Client: The target is Toxin ParE1/3/4 from Sphingomonadales: MAHIVRSPAARRDTIEIWRYVAQHDRTAADRLVRLFDSKLTMLRDEPLVGSPRPELATGLRSFVVGRYTLFYCPTGHGIELVRILHAARDIGSEQF
The starting antibody Fv is: VH: QVQLQQWGAGLLKPSETLSLTCGVYGESRGVFSLSWVRQPPGKRLEWIGEIEFTRFKLYHPSLKSRVTISLDMSKNQFSLNLTSVTAADTAVYFCARLDYDPEDYDYPWGQGTLVTVSS VL: DIQMTQSPSFVSASVGDRVTITCRASQGVGNQLAWYQQKPGKAPKLVIYAANRLQSGVPSRFSGSGSGTEFTLTISSLQPEDFATYYCQHFHKYSSFGQGTKLEIK

Predicted starting complex, target first:
């Protein structure tokens, strides 16, 4: 029974990304969120596909979708999505 | 399938502004970025910068002061302006598009435009 | 800025050979790495994206591997149409290309 857990920060990230993109194109904003969900489903089933990011946090992995990065941890029952950040952000361990 | 075609003046004098346009044809909706890349004769490809469909822009730091990339969604076109050109800006210039959907990744490039800056 | 270094700069090989090209990044780029094939007078053509995913329409003899700072492109059995120059490109914030690897027929 693999599943996806979304942290509170990841849920906020998703909403903020949707709102930002929707200012320009609402259909594209919906498509982007669905794309994130599609990739999270793939990562749930194959958690090691992403790249390890131990310099940011223990057990953290990342997967790039265009200019967005999904940060997640494998769990015994799937994955936990920790953050979704845009490539323009200065990314440090304090965000995890 | 998405195709890119590019156009613009190919012969410039020093201090002029390079101006190129890239038209995007075929399926055009989605989440994507549009980039410009150049290749000086006999040298490696050089990334200039990009613009997302949201108008977020990112330029190579070495060119930031001279480069502007713009997107016209109504015409499905994007452009490159590079000011104050010198002979060092002589290159083949390419546009490229990256669709963010990994299962349907389509990363087409334009045909290239040779831009020569007279010495 | 992240510098990309390819090795070797030049490969001379025969049809049917296995060829491996390496790309090293000066800083980690995760899986934000692509490989391109460029023939003279043509635009680059995407071969591999996300370090190891084969682009649609590219023959399965092409494969990519690696993450972080070291990446490889492998052609398992070289064909005549594979003679070209190959570039890696990263997309970690800004972007840059390797210097290229020219693959020529022996």
């Amino acid at each position: 029974m693999a599943h996806i857990v979304r942290s509170p920060a990841a849920r906020r990230d998703t909403i903020e990304i949707w709102r930002y993109v929707a200012q320009h194109d609402r259909t594209a904003a919906d498509r982007l969120v669905r794309l994130f969900d599609s990739k999270l489903t793939m990562l749930r089933d194959e958690p090691l596909v992403g790249s390890p990011r131990p310099e940011l946090a223990t057990g953290l992995r990342s997967f790039v979708v265009g200019r967005y990065t999904l940060f997640y941890c494998p769990t015994g029952h799937g994955i936990e999505l920790v953050r979704i950040l845009h490539a323009a952000r200065d990314i440090g361990s304090e965000q995890f | 399938q998405v195709q890119l075609q590019q156009w613009g003046a190919g012969l410039l004098k020093p201090s002029e502004t390079l101006s190129l346009t890239c038209g995007v044809y075929g399926e055009s909706r989605g989440v994507f970025s549009l980039s410009w890349v150049r290749q000086p004769p006999g040298k490696r490809l050089e990334w200039i910068g990009e613009i997302e469909f949201t108008r977020f822009k990112l330029y190579h730091p070495s060119l930031k002061s001279r480069v502007t990339i713009s997107l016209d969604m109504s015409k499905n076109q994007f452009s490159l302006n590079l000011t104050s050109v010198t002979a060092a800006d002589t290159a083949v210039y390419f546009c490229a598009r990256l669709d963010y959907d990994p299962e349907d990744y389509d990363y087409p490039w334009g045909q290239g435009t040779l831009v020569t800056v007279s010495s | 800025d992240i510098q990309m270094t390819q090795s070797p700069s030049f490969v001379s090989a025969s049809v049917g050979d296995r060829v491996t090209i390496t790309c090293r990044a000066s800083q980690g780029v995760g899986n934000q790495l692509a490989w391109y094939q460029q023939k003279p007078g043509k635009a680059p053509k995407l071969v591999i994206y996300a370090a190891n995913r084969l682009q649609s329409g590219v023959p399965s003899r092409f494969s990519g591997s690696g993450s972080g700072t070291e990446f490889t492109l492998t052609i398992s059995s070289l064909q005549p149409e594979d003679f070209a120059t190959y570039y890696c490109q990263h997309f970690h914030k800004y972007s840059s290309f390797g210097q290229g690897t020219k693959l020529e027929i022996k």

Consultant: Every structure here, and every verdict on whether binding rises, falls or holds, is computed rather than measured.

Client: Numbering each chain sequentially, with H: and L: for the antibody and no prefix for the target, take H:R55→G. This CDR-H2 arginine has no stable target contact. How would the substitution change the interaction?

Consultant: It is predicted to strengthen it, so this variant becomes the parent sequence. Glycine makes no contact either, but nearby H:L58 now rests against A88. Any benefit is probably indirect, perhaps from a loop that bends more freely.

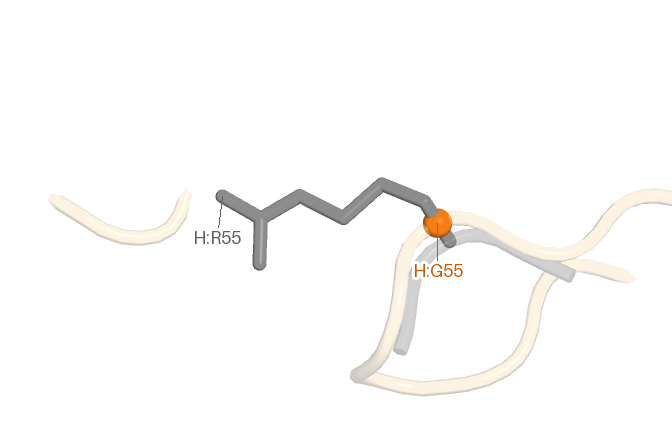
H:R55→G, with no target residue near enough to draw; in close-ups, the old side chain is gray, the new one orange and target residues blue. Only one of the repeated predictions is pictured each time, with dashes for its possible hydrogen bonds; a bond that most other predictions lack is treated as absent in the text.

Client: In CDR-H3, H:L98 lies against G66. Is complex formation favoured or disfavoured by H:L98→T?

Consultant: Disfavoured, in the prediction, so leucine stays. Threonine has no lasting contact, and H:L58 loses A88. A shorter, more polar side chain probably covers the exposed backbone at G66 less well.

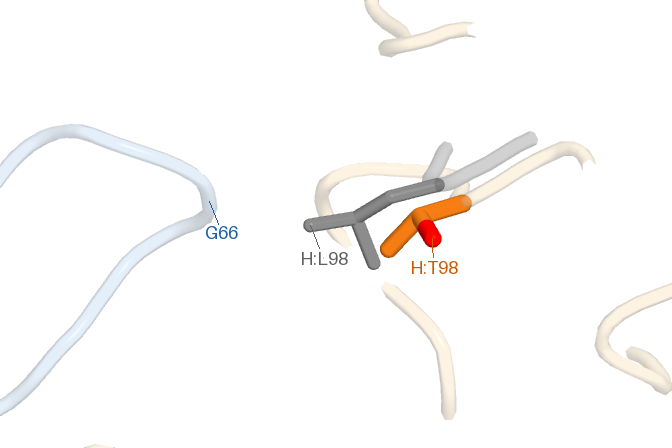
H:L98→T beside target G66.

Client: In CDR-L3, L:K93 hydrogen-bonds to R67 through backbone and leans on I91. With L:K93→D, is binding tightened or loosened?

Consultant: Loosened, by the look of the model, and lysine is kept. Aspartate preserves the backbone bond but loses I91, while H:F53 loses A28. It lacks lysine's long hydrocarbon stem, and its negative charge may be unwelcome near the target's D90.

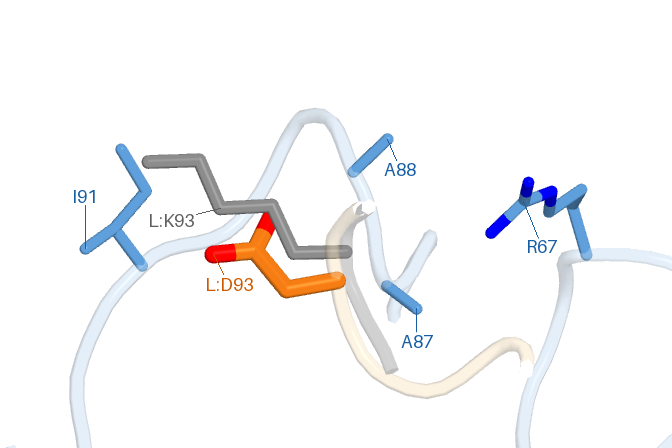
L:K93→D with target R67, A87, A88 and I91.

Client: H:D101, in CDR-H3, only grazes L35. Is H:D101→E deleterious to binding?

Consultant: Yes, it is predicted to be, so aspartate remains. Glutamate brushes R31 instead, without forming a salt bridge. Such faint contacts do not explain the decline.

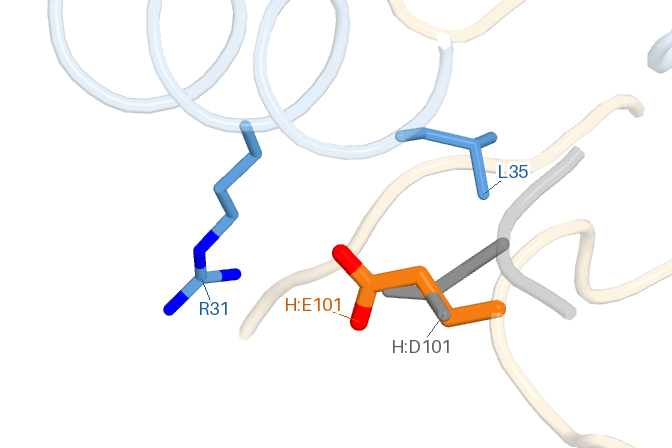
H:D101→E near target R31 and L35.

Client: H:F56, in CDR-H2, sits against H86, A88 and R89. Compared with the parent sequence, does the H:F56→R variant bind better?

Consultant: No, predicted binding is on a par, and the parent sequence stands. Arginine lies against Y20 and H86 and hydrogen-bonds to H86, but gives up A88 and R89. Its flat guanidinium group and polar bond may roughly compensate for the missing ring.

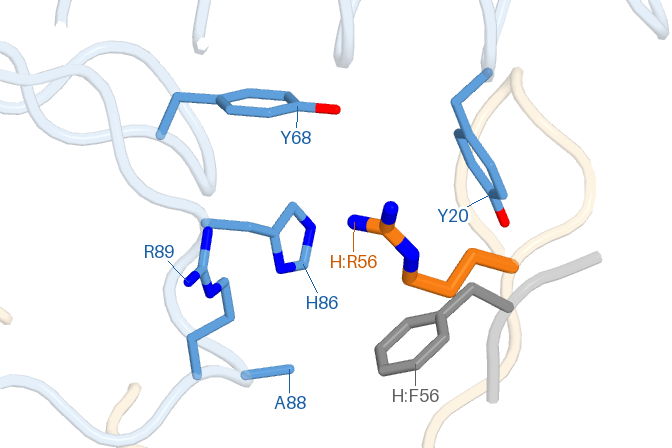
H:F56→R with target Y20, Y68, H86, A88 and R89.

Client: H:L58 in CDR-H2 touches A88, and H:Y100 in CDR-H3 covers G66, R67 and Y68. How would H:L58→F together with H:Y100→H change the interaction?

Consultant: They are predicted to weaken it greatly, and neither is kept. The variant has no reliable placement on the target, so its contacts cannot be read. Phenylalanine might crowd A88, or histidine might cover the loop poorly, but the pairing prevents blaming either one.

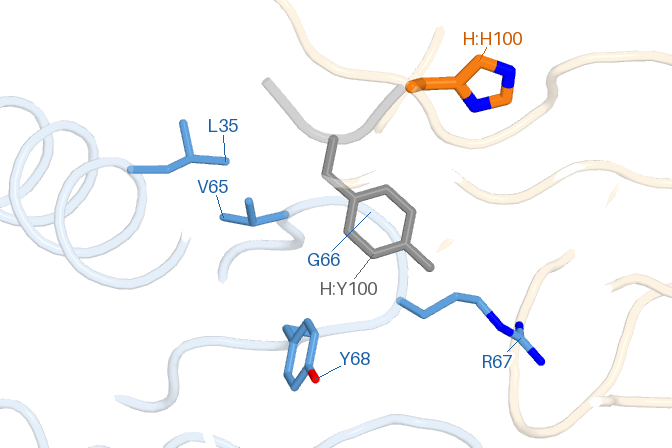
H:Y100→H, overlaid on the parent sequence's pose, with target L35, V65, G66, R67 and Y68.

Client: H:T54, in CDR-H2, contacts Y20 and H24, with a backbone hydrogen bond to the latter. Is complex formation favoured or disfavoured by H:T54→S?

Consultant: Favoured, as computed, making this the parent sequence. Serine keeps that bond and nestles against Y20 and V21. H:F56 gains Y20 and H:Y105 hydrogen-bonds to the V64 backbone, although H:L58 loses A88. Removing a methyl group may let the loop settle more comfortably against this helix.

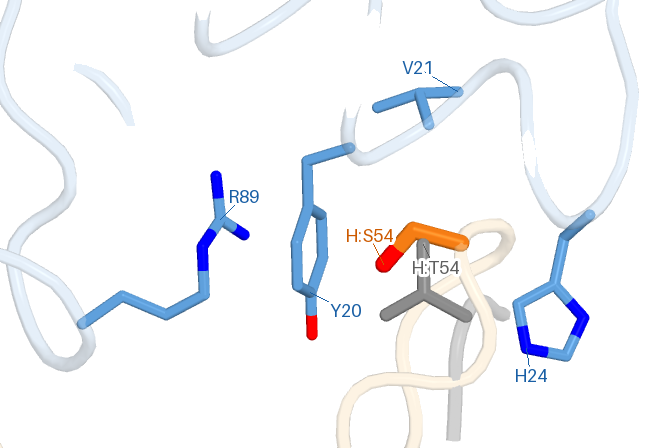
H:T54→S with target Y20, V21, H24 and R89.

Client: In CDR-L1, L:G30 hardly reaches the target's R53. With L:G30→L, is binding tightened or loosened?

Consultant: Tightened, according to the model, and the leucine joins the parent sequence. It lies against R53, which also gains a hydrogen bond from framework residue L:S67. H:D101 now presses on L35 and L:F91 on R67. Against that, H:E52 loses a salt bridge to R89, H:F56 loses R89 too, and H:L98 leaves G66. Leucine probably fills empty space along the arginine's hydrocarbon stem, helping to hold it in place.

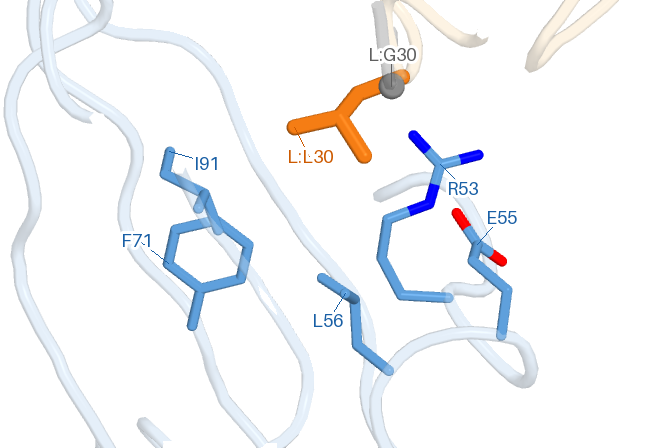
L:G30→L with target R53, E55, L56, F71 and I91.

Client: H:F53, in CDR-H2, rests on V21 and A28. Is H:F53→Q deleterious to binding?

Consultant: Yes, in the prediction, so phenylalanine stays. Glutamine holds A28 but loses V21. H:V31 gains R31 and L:Q32 gains A87, but H:R29 comes close to the like-charged R31. A polar amide is probably a poorer match than an aromatic ring for this nonpolar patch.

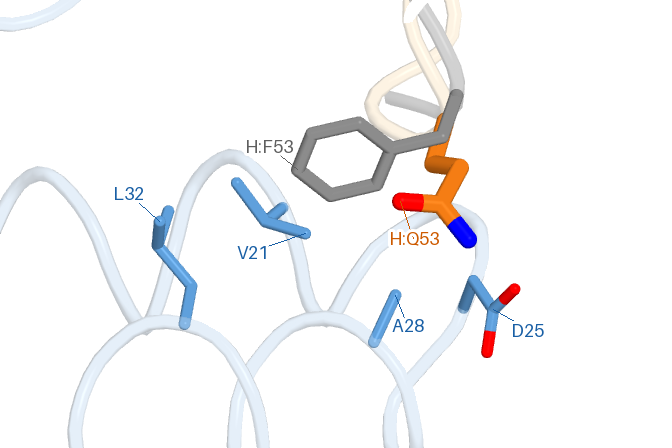
H:F53→Q with target V21, D25, A28 and L32.

Client: H:Y100 still spans G66, R67 and Y68. Does the H:Y100→T variant improve on the parent sequence?

Consultant: No, predicted binding declines sharply, and tyrosine is retained. No trustworthy pose emerges. This single substitution suggests that the broad ring anchors CDR-H3 over a stretch that threonine cannot span. It also makes H:Y100→H a plausible contributor to the earlier pair's decline, without clearing H:L58→F.

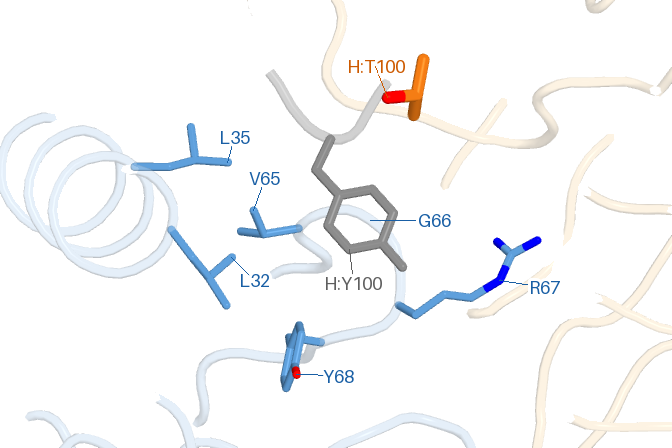
H:Y100→T, overlaid on the parent sequence's pose, with target L32, L35, V65, G66, R67 and Y68.

Client: L:N31, in CDR-L1, touches S51 and hydrogen-bonds to it. How would L:N31→V change the interaction?

Consultant: It likely wouldn't, on the prediction, so asparagine carries on. Valine cannot make that side-chain bond and meets T69 instead. H:E52 recovers its salt bridge to R89, H:F56 regains R89 and H:V31 meets R31, while H:E50 stops packing against R67 and L:S67 loses its bond to R53. The gains and losses seem to cancel.

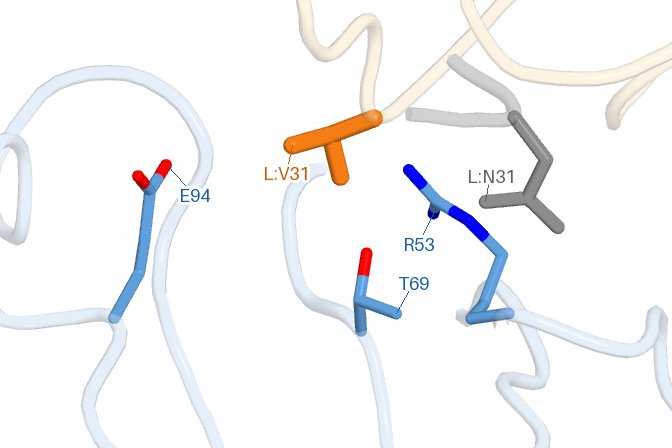
L:N31→V, with the parent sequence overlaid on the variant's pose, near target R53, T69 and E94.

Client: In CDR-H1, H:G30 just skims A28 and R31. Is complex formation favoured or disfavoured by H:G30→Y?

Consultant: Strongly disfavoured, as modelled, and glycine stays. Despite its size, tyrosine finds no consistent contact. There may be no room for a ring beside this helix, or the loop may need a backbone shape that glycine allows.

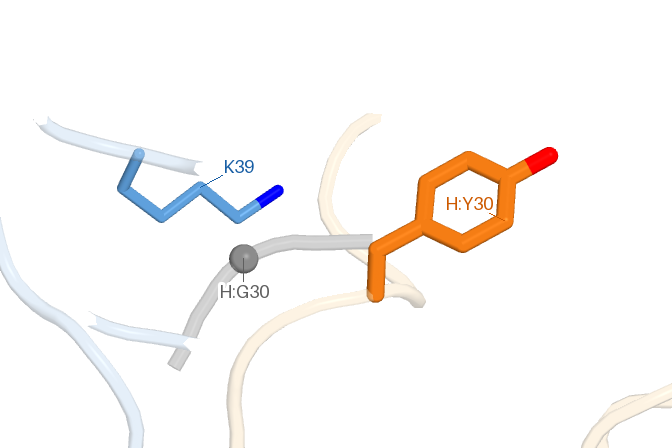
H:G30→Y, with the parent sequence overlaid on the variant's pose, near target K39.

Client: Its neighbour H:R29 makes only glancing contact with R31. With H:R29→Q, is binding tightened or loosened?

Consultant: Seemingly neither, in the prediction, so the parent sequence is unchanged. Glutamine touches R31 just as lightly. Removing a positive charge near an arginine might sound helpful, but this position is probably too peripheral for it to matter.

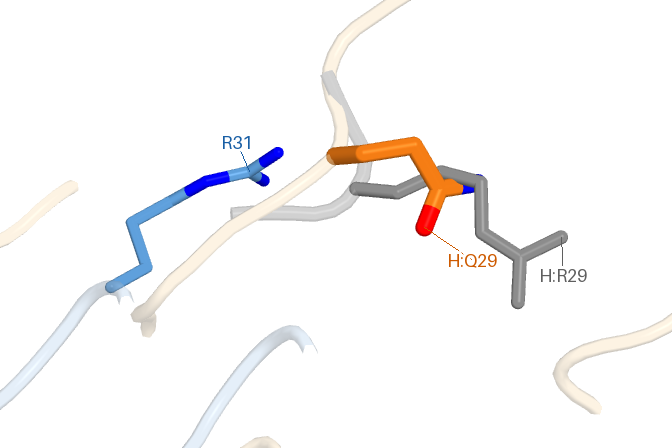
H:R29→Q beside target R31.

Client: In CDR-H2, H:S54 contacts Y20 and V21, and H:F56 contacts Y20, H86 and A88. Is H:S54→I combined with H:F56→I deleterious?

Consultant: Yes, severely so in the prediction, and both are dropped. H:I54 touches Y20, V21 and H24, with a backbone bond to H24, while H:I56 keeps Y20 and H86 but loses A88. Farther away, L:N31 loses its bond to S51, L:A50 leaves V64 and L:F91 leaves A87. Two branched side chains may tilt the antibody and disturb the light chain's fit, though their separate effects are unknown.

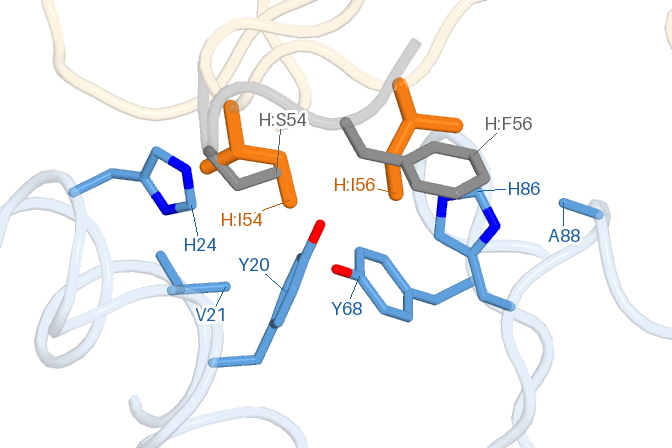
H:S54→I and H:F56→I with target Y20, V21, H24, Y68, H86 and A88.

Client: L:Q32 in CDR-L1 lightly brushes V64, T69 and A87, and L:H92 in CDR-L3 only just reaches A87. Does the variant with L:Q32→L and L:H92→Y improve on the parent sequence?

Consultant: Yes, predicted binding improves, and both are carried forward. Leucine settles against V64 and A87, although L:F91 loses A87. Tyrosine rests on I91 and hydrogen-bonds to D90 and the I91 backbone. Leucine plausibly suits the nonpolar pair, while tyrosine adds reach and a hydroxyl, but neither can be credited alone.

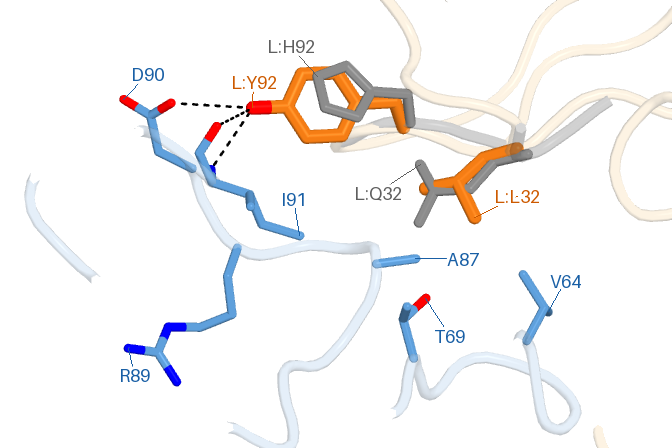
L:Q32→L and L:H92→Y with target V64, T69, A87, R89, D90 and I91.

Client: Which design is best overall?

Consultant: That variant, which carries H:T54→S, H:R55→G, L:G30→L, L:Q32→L and L:H92→Y. It has a confidently modelled interface and is predicted to bind far better than the starting antibody.
Its sequence is: VH: QVQLQQWGAGLLKPSETLSLTCGVYGESRGVFSLSWVRQPPGKRLEWIGEIEFSGFKLYHPSLKSRVTISLDMSKNQFSLNLTSVTAADTAVYFCARLDYDPEDYDYPWGQGTLVTVSS VL: DIQMTQSPSFVSASVGDRVTITCRASQGVLNLLAWYQQKPGKAPKLVIYAANRLQSGVPSRFSGSGSGTEFTLTISSLQPEDFATYYCQHFYKYSSFGQGTKLEIK

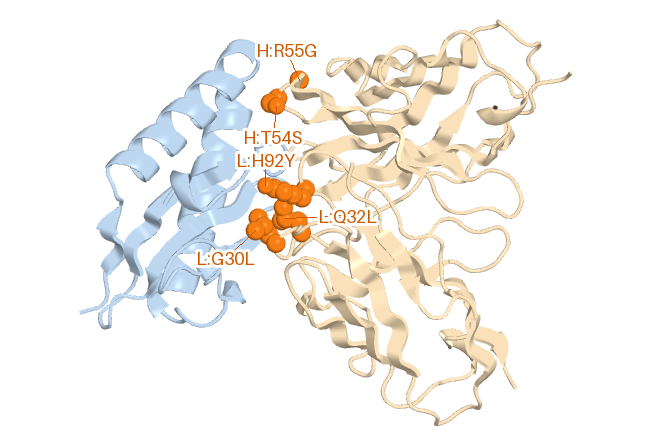
The whole final complex, with the target pale blue, the antibody pale orange and side chains that differ from the start as orange spheres.

Client: What does this target want from a binder?

Consultant: The predictions favour a broad aromatic ring at H:Y100 over G66, R67 and Y68, and another at H:F53 on V21 and A28. Small H:S54 suits Y20 and V21, with glycine beside it at H:55. H:F56 bridges Y20, H86 and A88, though arginine does about as well. In the final model, H:E50 forms a salt bridge with R67 and H:E52 hydrogen-bonds to H86, but neither is tested by substitution.

On the light chain, the predictions favour leucine at L:30 against R53 and I91, and the pairing of L:L32 on V64 and A87 with L:Y92 on D90 and I91. L:K93 is worth keeping, and in the final model forms a salt bridge with D90. H:29 tolerates glutamine and L:31 valine, without predicted gain.

They disfavour shrinking H:Y100, putting tyrosine at H:30, and placing isoleucines at both H:54 and H:56. Less severely, they disfavour polar replacements for H:F53 and H:L98, a longer acid at H:101, and a negative charge at L:93.